Maturing a Helical Minibinder Against a Bacterial DUF309 Domain

Target, a bacterial DUF309 domain-containing protein: MEASGDPRLAKGVAEFNQGLYFECHETLEEVWLEEHGEDRLFYQGLIQVAAGSFKWEQGVPAGAIKLWRAGLEKLGGYPEIHLGVDLASFVRAVKGNLTEVEAACRDGQAAPALNAPALRLARGSARGAPPIKSTRKGLAGKP
Starting binder, a 76-residue minibinder: SEEAYIFVKNHLGHFKIDAEELVDNGDAEGFYKTVEEYRKKLEALLKNLDLTEEQKRELREIFERTTRKLEERLAQ

In silico complex, binder last:
């Protein structure tokens, strides 16, 4: 039960889940630059979500919104499970965070506390796949 | 200090993300303007933070290499 395709996908997934968002961006960019087929937008979408999460952690909510939105647009074109990744759960979590941040910015309010999304590898039925809220991951979801 | 080094590395991360977006949109004018804005910020950080001369050299090299690679992408 591991990511399929380029082995650097699994590395990027692990980096993202540890809150190492810029590292994830860098790892997946290497793959993206070589990908000229149907998976090009899949990698770019993950890269953009990672970049948005970096911006969020660095206190740049406008940058996070822009990048998360762009990434979600690209990932929406892929199946619920793609290259071994549970994309549907990830997209749902990112959309939830995007909605909360957009509302806070619209209302001029302080940055909300967010749960960090996780990139889970598909395991047949995602049996009790843990939710995204984890504070032990170096506070990746904290603005 | 290590904290200062990490802070500047994050500045360079912001630079790369902002600049590559402009490159991917074909916005050459915006790209060069952004490079200049971040260069000014980088030099101010290097002047005002507790960094060794080796750390300063390394951080400048990262900035210039990132700029060069993105310029090459822009020219494609």
């Amino acid at each position: 039960m591991e990511a399929s395709g380029d082995p650097r996908l699994a590395k990027g997934v692990a980096e993202f889940n540890q809150g190492l968002y810029f590292e994830c961006h860098e790892t997946l960019e290497e793959v993206w630059l070589e990908e000229h087929g149907e998976d090009r937008l899949f990698y770019q979408g993950l890269i953009q979500v990672a970049a948005g999460s970096f911006k969020w952690e660095q206190g740049v909510p406008a940058g996070a919104i822009k990048l998360w939105r762009a990434g979600l647009e690209k990932l929406g074109g892929y199946p619920e499970i793609h290259l071994g990744v549970d994309l549907a759960s990830f997209v749902r979590a990112v959309k939830g965070n995007l909605t909360e941040v957009e509302a806070a910015c619209r209302d001029g309010q302080a940055a909300p506390a967010l749960n960090a999304p996780a990139l889970r590898l598909a395991r047949g039925s995602a049996r009790g796949a843990p939710p995204i809220k984890s504070t032990r991951k170096g506070l990746a979801g904290k603005p | 200090s290590e904290e200062a080094y990490i802070f500047v590395k994050n500045h360079l991360g912001h630079f790369k993300i902002d600049a590559e977006e402009l490159v991917d949109n074909g916005d050459a004018e915006g790209f060069y303007k952004t490079v200049e804005e971040y260069r000014k910020k980088l030099e101010a950080l290097l002047k005002n933070l507790d960094l060794t001369e080796e750390q300063k050299r390394e951080l400048r090299e990262i900035f210039e290499r990132t700029t060069r690679k993105l310029e090459e992408r822009l020219a494609q």

The target site is built mostly from helices. His25, Glu26 and Glu29 form a polar, largely acidic stretch. Phe22, Ala51 and Phe54 supply a greasy surface, bordered by Lys55 and Gln58. Lys66 and Leu67 lie at another edge, and Trp32 and Leu33 at a further one.

The binder meets this site mainly with helix 1. In the starting model, Ile17 sat among Phe22, His25, Ala51, Phe54 and Lys55 of the target. Around it, binder Lys16 paired with Glu26 and Glu29, Asp18 with Lys55, and Glu21 with Lys66, while Glu20 hydrogen-bonded to His25. Binder His14 reached Phe54, Lys55 and Gln58, and Asn10 touched Gln58. From helix 3, Arg73 paired with Glu29 and lay against Leu33.

All structures and outcomes here are computed: they reflect how a prediction model judges the interface, and no experiment has confirmed them. Each variant is compared with the parent, the best design so far.

1. The first variant carried one substitution, K16H, in helix 1. Predicted binding was far weaker, so the parent stayed as it was. Lys16 had formed salt bridges with target Glu26 and Glu29. His16 kept only a hydrogen bond to Glu29, and touched Phe22 and His25. A likely reason is charge: lysine is reliably positive, whereas histidine is mostly neutral near neutral pH and answers an acidic pair less well.

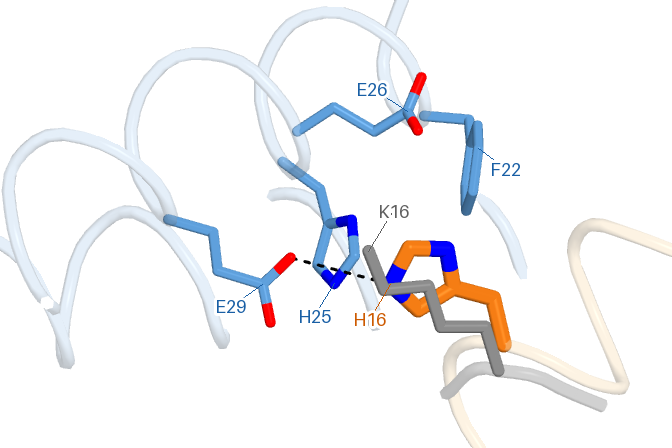
K16H in close-up, with the old side chain in gray, the new one in orange, and target residues Phe22, His25, Glu26 and Glu29 in blue. In every panel, a dashed line is a polar contact in that particular model; the text follows the consensus of the predictions, so the two can differ.

2. The next variant combined I17V, E20D and E21R, all in helix 1. Computed binding went down by a wide margin, and the parent was kept. Val17 touched only Ala51 and Lys55, losing Phe22, His25 and Phe54. Asp20 lost the hydrogen bond to His25 but stayed near the like-charged Glu29. Arg21 reached Leu67, yet set a positive charge beside Lys66 where Glu21 had made a salt bridge. That repulsion may have contributed, though the three effects cannot be separated.

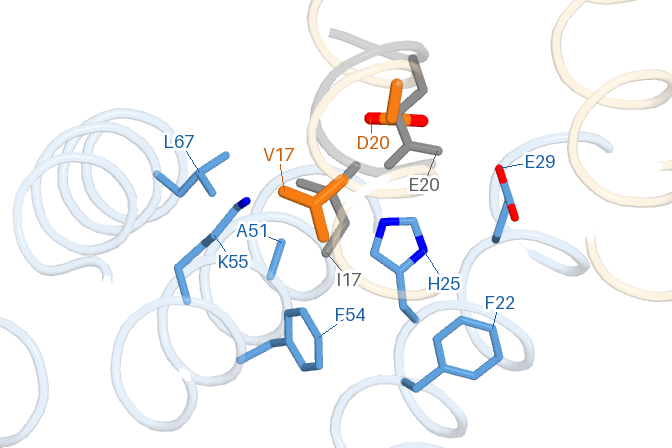
I17V and E20D in close-up, with target residues Phe22, His25, Glu29, Ala51, Phe54, Lys55 and Leu67.

3. Here I17Q and E20D were joined by R73L in helix 3. The modelled interface deteriorated severely, leaving the parent in place. The model did not settle on a reliable placement for this variant, so its new contacts cannot be read. What was at stake is clearer: Ile17's greasy contacts, Glu20's hydrogen bond to His25 and Arg73's salt bridge with Glu29. Polar glutamine is probably a poor match for the surface around Phe22 and Phe54, but the share of each substitution is unknown.

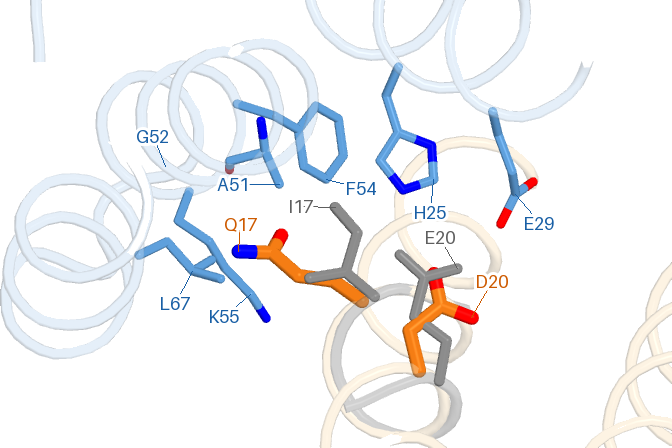
I17Q and E20D, superimposed on the parent's pose, near target residues His25, Glu29, Ala51, Gly52, Phe54, Lys55 and Leu67.

4. This variant brought together K16S, D18G and R73E. It was expected to be a far weaker binder, and the parent carried on. Again no dependable arrangement emerged. In the parent, all three positions held salt bridges: Lys16 with Glu26 and Glu29, Asp18 with Lys55, and Arg73 with Glu29. Serine and glycine carry no side-chain charge, and glutamate at 73 would bring a negative charge towards an acidic patch, so lost charge pairing is a plausible joint cause.

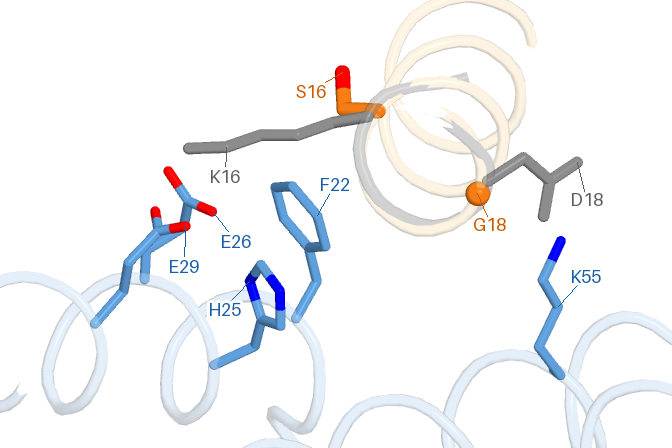
K16S and D18G, superimposed on the parent's pose, near target residues Phe22, His25, Glu26, Glu29 and Lys55.

5. K16R, D18S and D24Q were tried together, all in helix 1. Predicted binding was again much weaker; the parent did not change. The variant had no trustworthy pose. Arginine preserves the positive charge at 16, while serine removes the negative charge that Asp18 offered Lys55. Asp24 had only grazed Trp32. The loss of the Asp18 pairing is one possible reason, but the set does not isolate it.

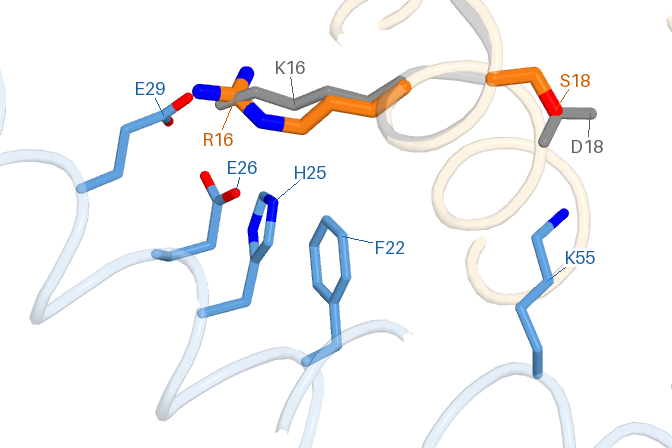
K16R and D18S, superimposed on the parent's pose, near target residues Phe22, His25, Glu26, Glu29 and Lys55.

6. The next set was K16R, E20F and R73Q. This variant is predicted to weaken binding greatly, so the parent was retained. The binder shifted on the target. Phe20 found Trp32, Gln44, Ile47 and Gln48, and Arg16 kept a salt bridge with Glu29 but not with Glu26. Gln73 made only marginal contact with Arg40 and Gln44. Meanwhile Asn10 left Gln58, and His14 lost its contacts with Lys55. The large aromatic ring at 20 may have favored the shift, whose new contacts did not make up for the old ones.

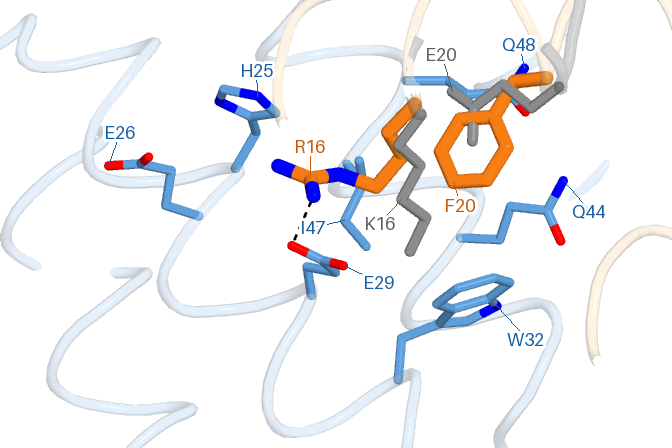
K16R and E20F, with the old binder superimposed on the new pose, near target residues His25, Glu26, Glu29, Trp32, Gln44, Ile47 and Gln48.

7. H14N, E21F and R73K formed the next variant. The modelled interface deteriorated, clearly but less drastically, and the parent stood. Asn14 kept the hydrogen bond to Lys55 and the contact with Gln58 but lost Phe54, as expected for a smaller side chain without an aromatic ring. Phe21 gave up the salt bridge with Lys66 and lay over Lys66 and Leu67. Lys73 no longer paired with Glu29. Which change mattered most is not resolved here.

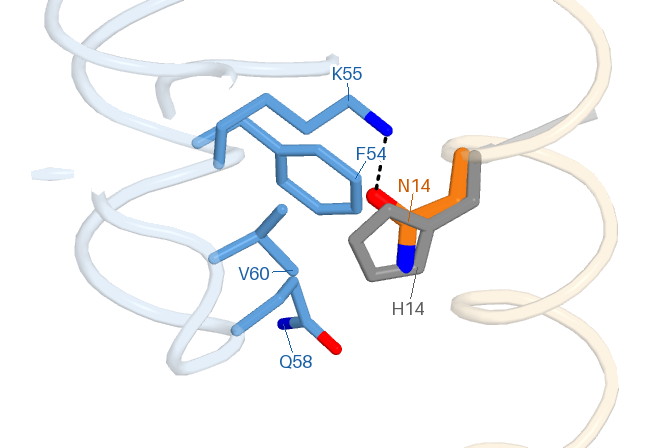
H14N in close-up, with target residues Phe54, Lys55, Gln58 and Val60.

8. E21F was then tested alone. Predicted binding was stronger, and this variant became the new parent. Phe21 exchanged the salt bridge with Lys66 for contact with both Lys66 and Leu67, and binder Ile17 also reached Leu67. Asn10's packing against Gln58 was lost. The likely gain is greasy contact with Leu67, with the ring also lying against Lys66. Since the same substitution sat in the previous, weaker variant, H14N, R73K or both probably did the damage there.

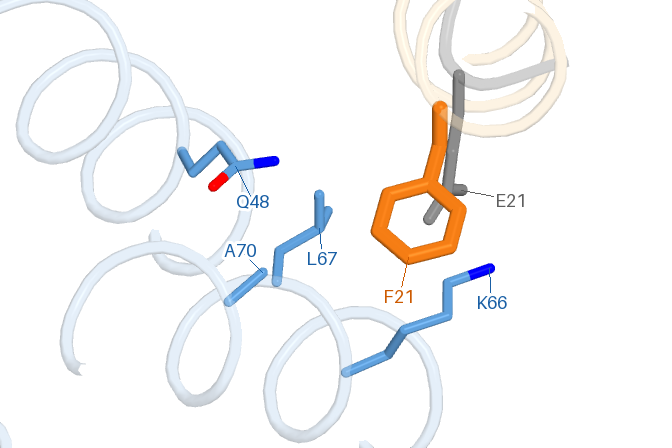
E21F in close-up, with target residues Gln48, Lys66, Leu67 and Ala70.

9. Three helix 1 substitutions followed: I6E, H11L and G13K. Computed binding went up, and all three were carried into the new parent. Positions 6 and 11 had no steady target contact before or after. Gly13 had scarcely met Phe22 and Phe54, whereas Lys13 lay against both. His14 also gained a hydrogen bond to Gln58. Lysine's longer side chain offers a reasonable explanation, but the contributions of Glu6 and Leu11 were not tested separately.

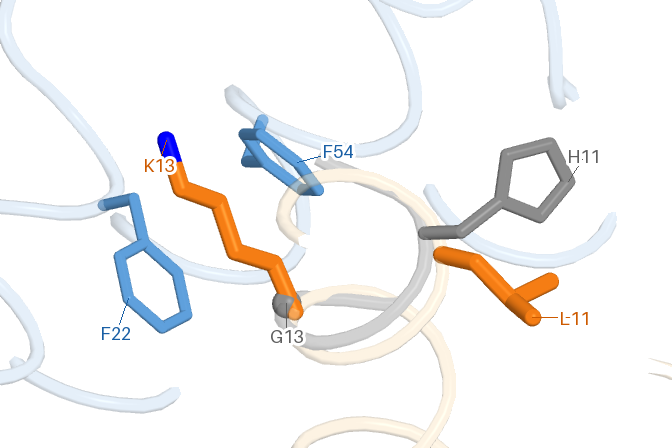
G13K and H11L in close-up, with target residues Phe22 and Phe54.

10. N10Y, E20L and F21R were introduced together. This was expected to be a much weaker binder, and the parent was unchanged. No reliable pose was found. The parent had a hydrogen bond from Asn10 to Gln58, another from Glu20 to His25, and Phe21 resting on Lys66 and Leu67. Arginine at 21 would put a positive charge near Lys66, a plausible but unisolated problem.

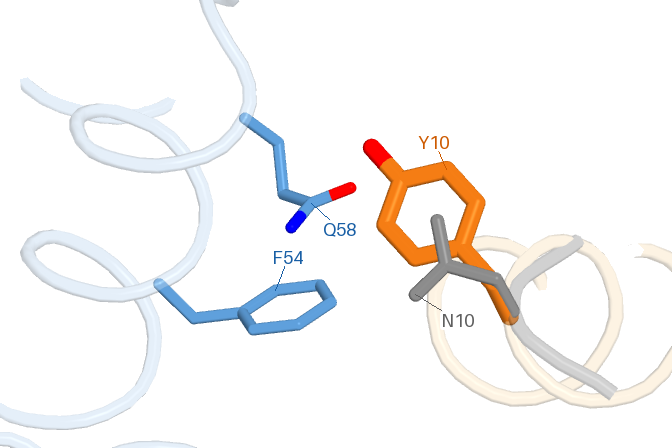
N10Y, superimposed on the parent's pose, near target residues Phe54 and Gln58.

11. This variant held three seemingly mild substitutions: K13R, K16R and I17L. Predicted binding nevertheless fell sharply, and the parent remained. Charge was preserved at 13 and 16, and position 17 stayed greasy, yet the model gave no dependable placement. The parent's Ile17 touched Phe22, Ala51, Phe54, Lys55 and Leu67, so a differently branched side chain may fit less well. The contacts do not settle the matter.

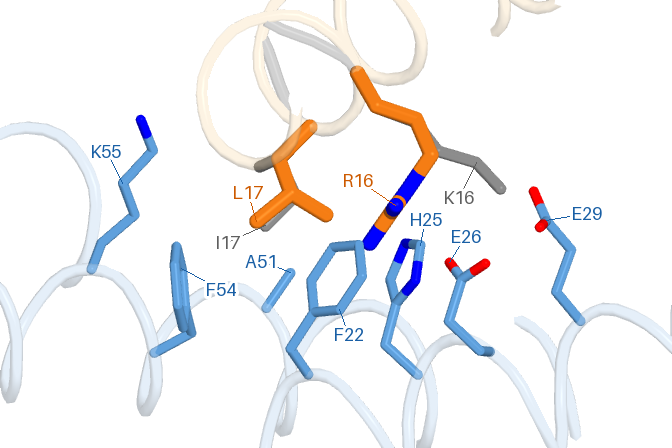
I17L and K16R, superimposed on the parent's pose, near target residues Phe22, His25, Glu26, Glu29, Ala51, Phe54 and Lys55.

12. N25Q, A28E and L49S changed positions without steady target contact. Computed binding was essentially unchanged, so the parent was kept. Binder Asp24 did gain a hydrogen bond to Gln48 and a salt bridge with Lys74 of the target, but these brought no overall advantage. The substituted positions lie away from the contact surface, which fits the flat result.

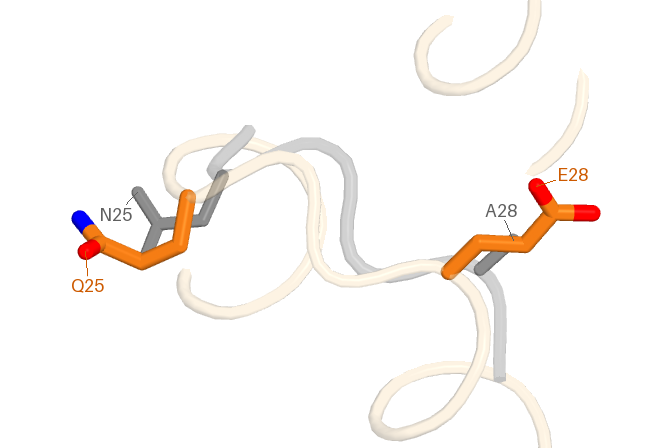
N25Q and A28E in close-up, with no target residue near enough to be drawn.

13. The next combination was H14N, F21E and D24E. The modelled interface became far worse, and the parent persisted. Asn14 kept hydrogen bonds to Lys55 and Gln58 but lost the packing around Phe54. Glu21 had only slight contact with Gln48 and Leu67, without a salt bridge to Lys66. Glu24 gained a hydrogen bond to Gln44. Reduced greasy contact at 14 and 21 is a likely shared cause.

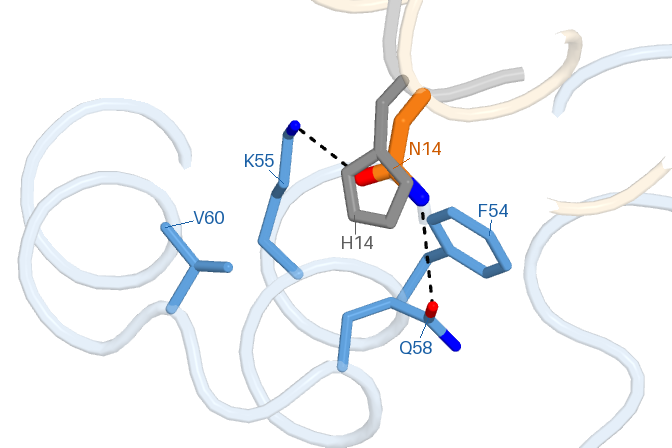
H14N in close-up, with target residues Phe54, Lys55, Gln58 and Val60.

14. F21E alone returned position 21 to its original residue. It is predicted to weaken binding, so Phe21 stayed in the parent. Glu21 recovered the salt bridge with Lys66 but lost Leu67. Lys16 gained packing against Glu26, while His14 lost its hydrogen bond to Gln58. Together with the earlier E21F result, this suggests that greasy contact was worth more here than the charge pair.

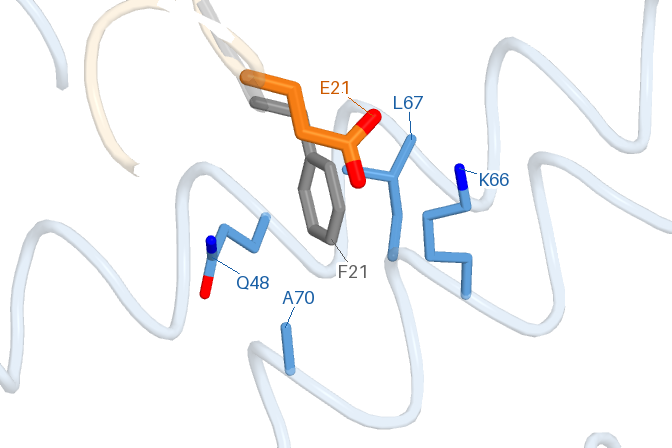
F21E in close-up, with target residues Gln48, Lys66, Leu67 and Ala70.

15. K13V, D18E and E20Q came next. Predicted binding was far weaker, and the parent was not replaced. The pose moved. Val13 still met Phe22 and Phe54, but Glu18 had no steady contact, ending the salt bridge with Lys55. Gln20 hydrogen-bonded to Glu29 and touched Trp32 instead of bonding to His25. His14 lost Phe54 and its bond to Gln58. Glutamate keeps aspartate's charge but is longer, which may not suit position 18; the shift blurs any single cause.

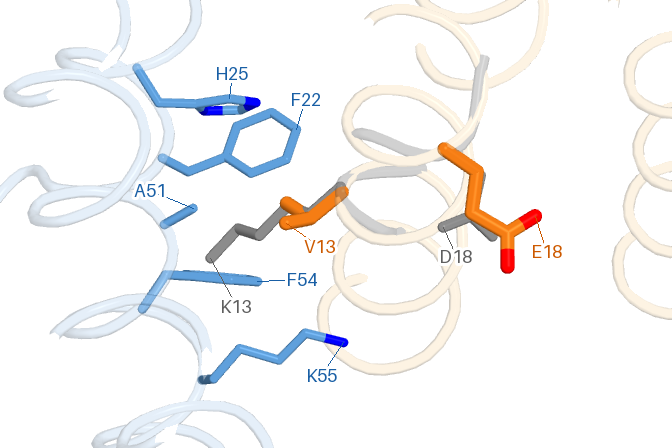
K13V and D18E, with the old binder superimposed on the new pose, near target residues Phe22, His25, Ala51, Phe54 and Lys55.

16. N10E, H14N and F21Y were combined. Computed binding went down strongly, leaving the parent as before. The variant could not be placed with confidence. Asn10 had bonded to Gln58, His14 had contacted Phe54, Lys55 and Gln58, and Phe21 had covered Lys66 and Leu67. Tyrosine keeps the ring but adds a polar hydroxyl; whether that mattered cannot be told from this set.

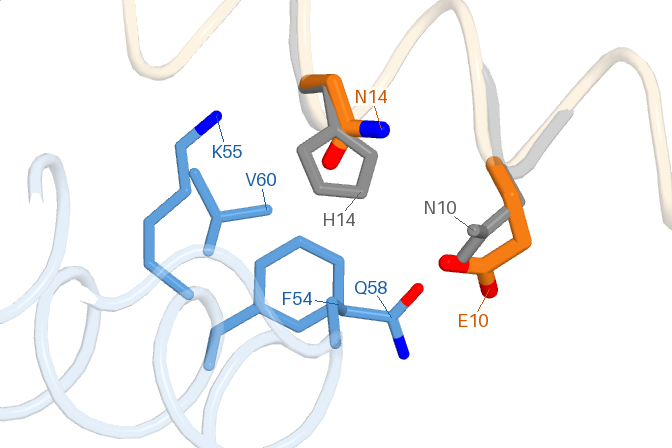
H14N and N10E, superimposed on the parent's pose, near target residues Phe54, Lys55, Gln58 and Val60.

17. E20L was tested by itself. It was expected to be a weaker binder, and the parent kept Glu20. Leu20 had only faint contact with His25 and Glu29, and the hydrogen bond to His25 disappeared. Lys16 reached Phe22, Ile17 reached His25 and Arg73 reached Leu33, but His14 lost its bond to Gln58. Although Glu20 sits near like-charged Glu29, its polar link to His25 seems to have been worth more than leucine's greasiness.

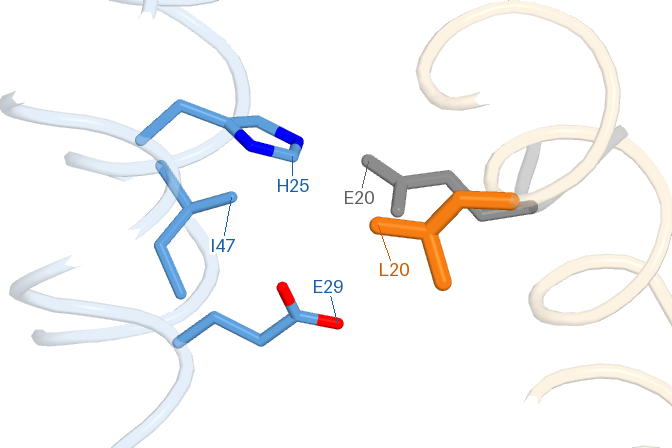
E20L in close-up, with target residues His25, Glu29 and Ile47.

18. K16R, D18E and D24S made up this variant. The modelled interface deteriorated greatly, and the parent was retained. No reliable pose emerged, even though charge was conserved at 16 and 18. The parent's Lys16 paired with Glu26 and Glu29, and Asp18 with Lys55; Asp24 only brushed Trp32 and Gln44. Side-chain size may matter alongside charge, but this set cannot show where.

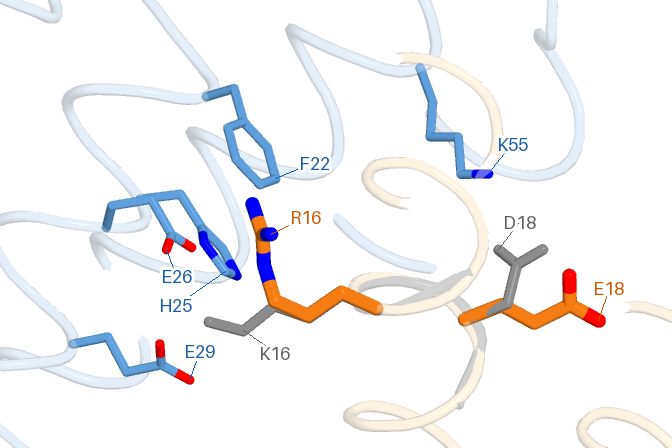
K16R and D18E, superimposed on the parent's pose, near target residues Phe22, His25, Glu26, Glu29 and Lys55.

19. The last variant joined H14N, E20T and L22A. Predicted binding was weaker, and the parent held. Asn14 kept its hydrogen bonds to Lys55 and Gln58 but lost the packing, including that against Phe54. Thr20 barely met Glu29 and lost the bond to His25. Position 22 had no steady target contact before or after. Smaller side chains at 14 and 20 plausibly left the surface less well covered.

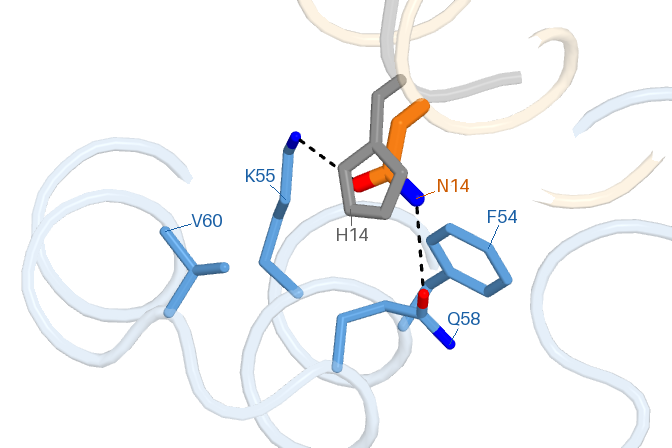
H14N in close-up, with target residues Phe54, Lys55, Gln58 and Val60.

The overall best design was therefore the parent from variant 9, carrying I6E, H11L, G13K and E21F. Its predicted binding is far stronger than that of the starting binder.

Final binder: SEEAYEFVKNLLKHFKIDAEFLVDNGDAEGFYKTVEEYRKKLEALLKNLDLTEEQKRELREIFERTTRKLEERLAQ

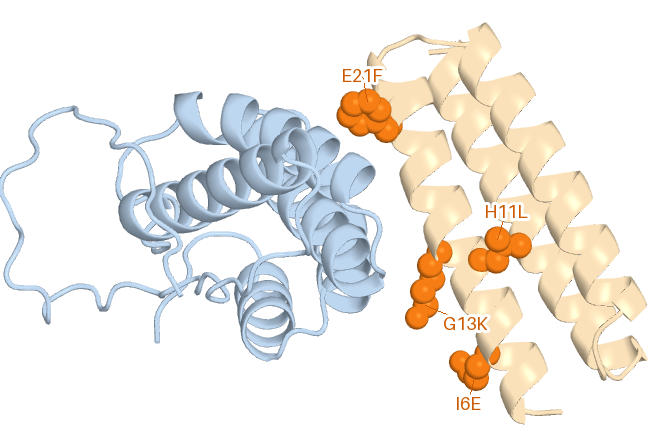
The whole final complex, with the target in pale blue, the binder in pale orange, and side chains that differ from the start as orange spheres.

What the predictions favor is a greasy center ringed by matched polar contacts. Position 17 supplies the center: isoleucine touches Phe22, Ala51, Phe54, Lys55 and Leu67, and valine, glutamine and leucine all appeared in much weaker variants, though never alone. Position 21 favors phenylalanine over Lys66 and Leu67. Direct tests in both directions preferred it to glutamate, while arginine and tyrosine failed only in combinations.

Position 16 wants a long, positive side chain facing Glu26 and Glu29. Lysine clearly beat histidine, and arginine never succeeded, although always with other changes. Position 20 favors glutamate, which bonds to His25; leucine alone was weaker. Aspartate at 18, facing Lys55, and arginine at 73, facing Glu29, are best kept, but their substitutes were tested only in groups.

Position 14 favors histidine, which combines hydrogen bonding with packing against Phe54; asparagine appeared only in weaker combinations. Asparagine at 10 is a sensible partner for Gln58, on similarly mixed evidence. Lysine at 13 covers Phe22 and Phe54 and arrived with a gain, but its own share is unproven.

The main things to avoid are losing positive charge opposite Glu26 and Glu29, placing it beside Lys66, and shrinking or making polar the side chain at 17. Changes away from the contact surface, such as those at 25, 28 and 49, are expected to matter little.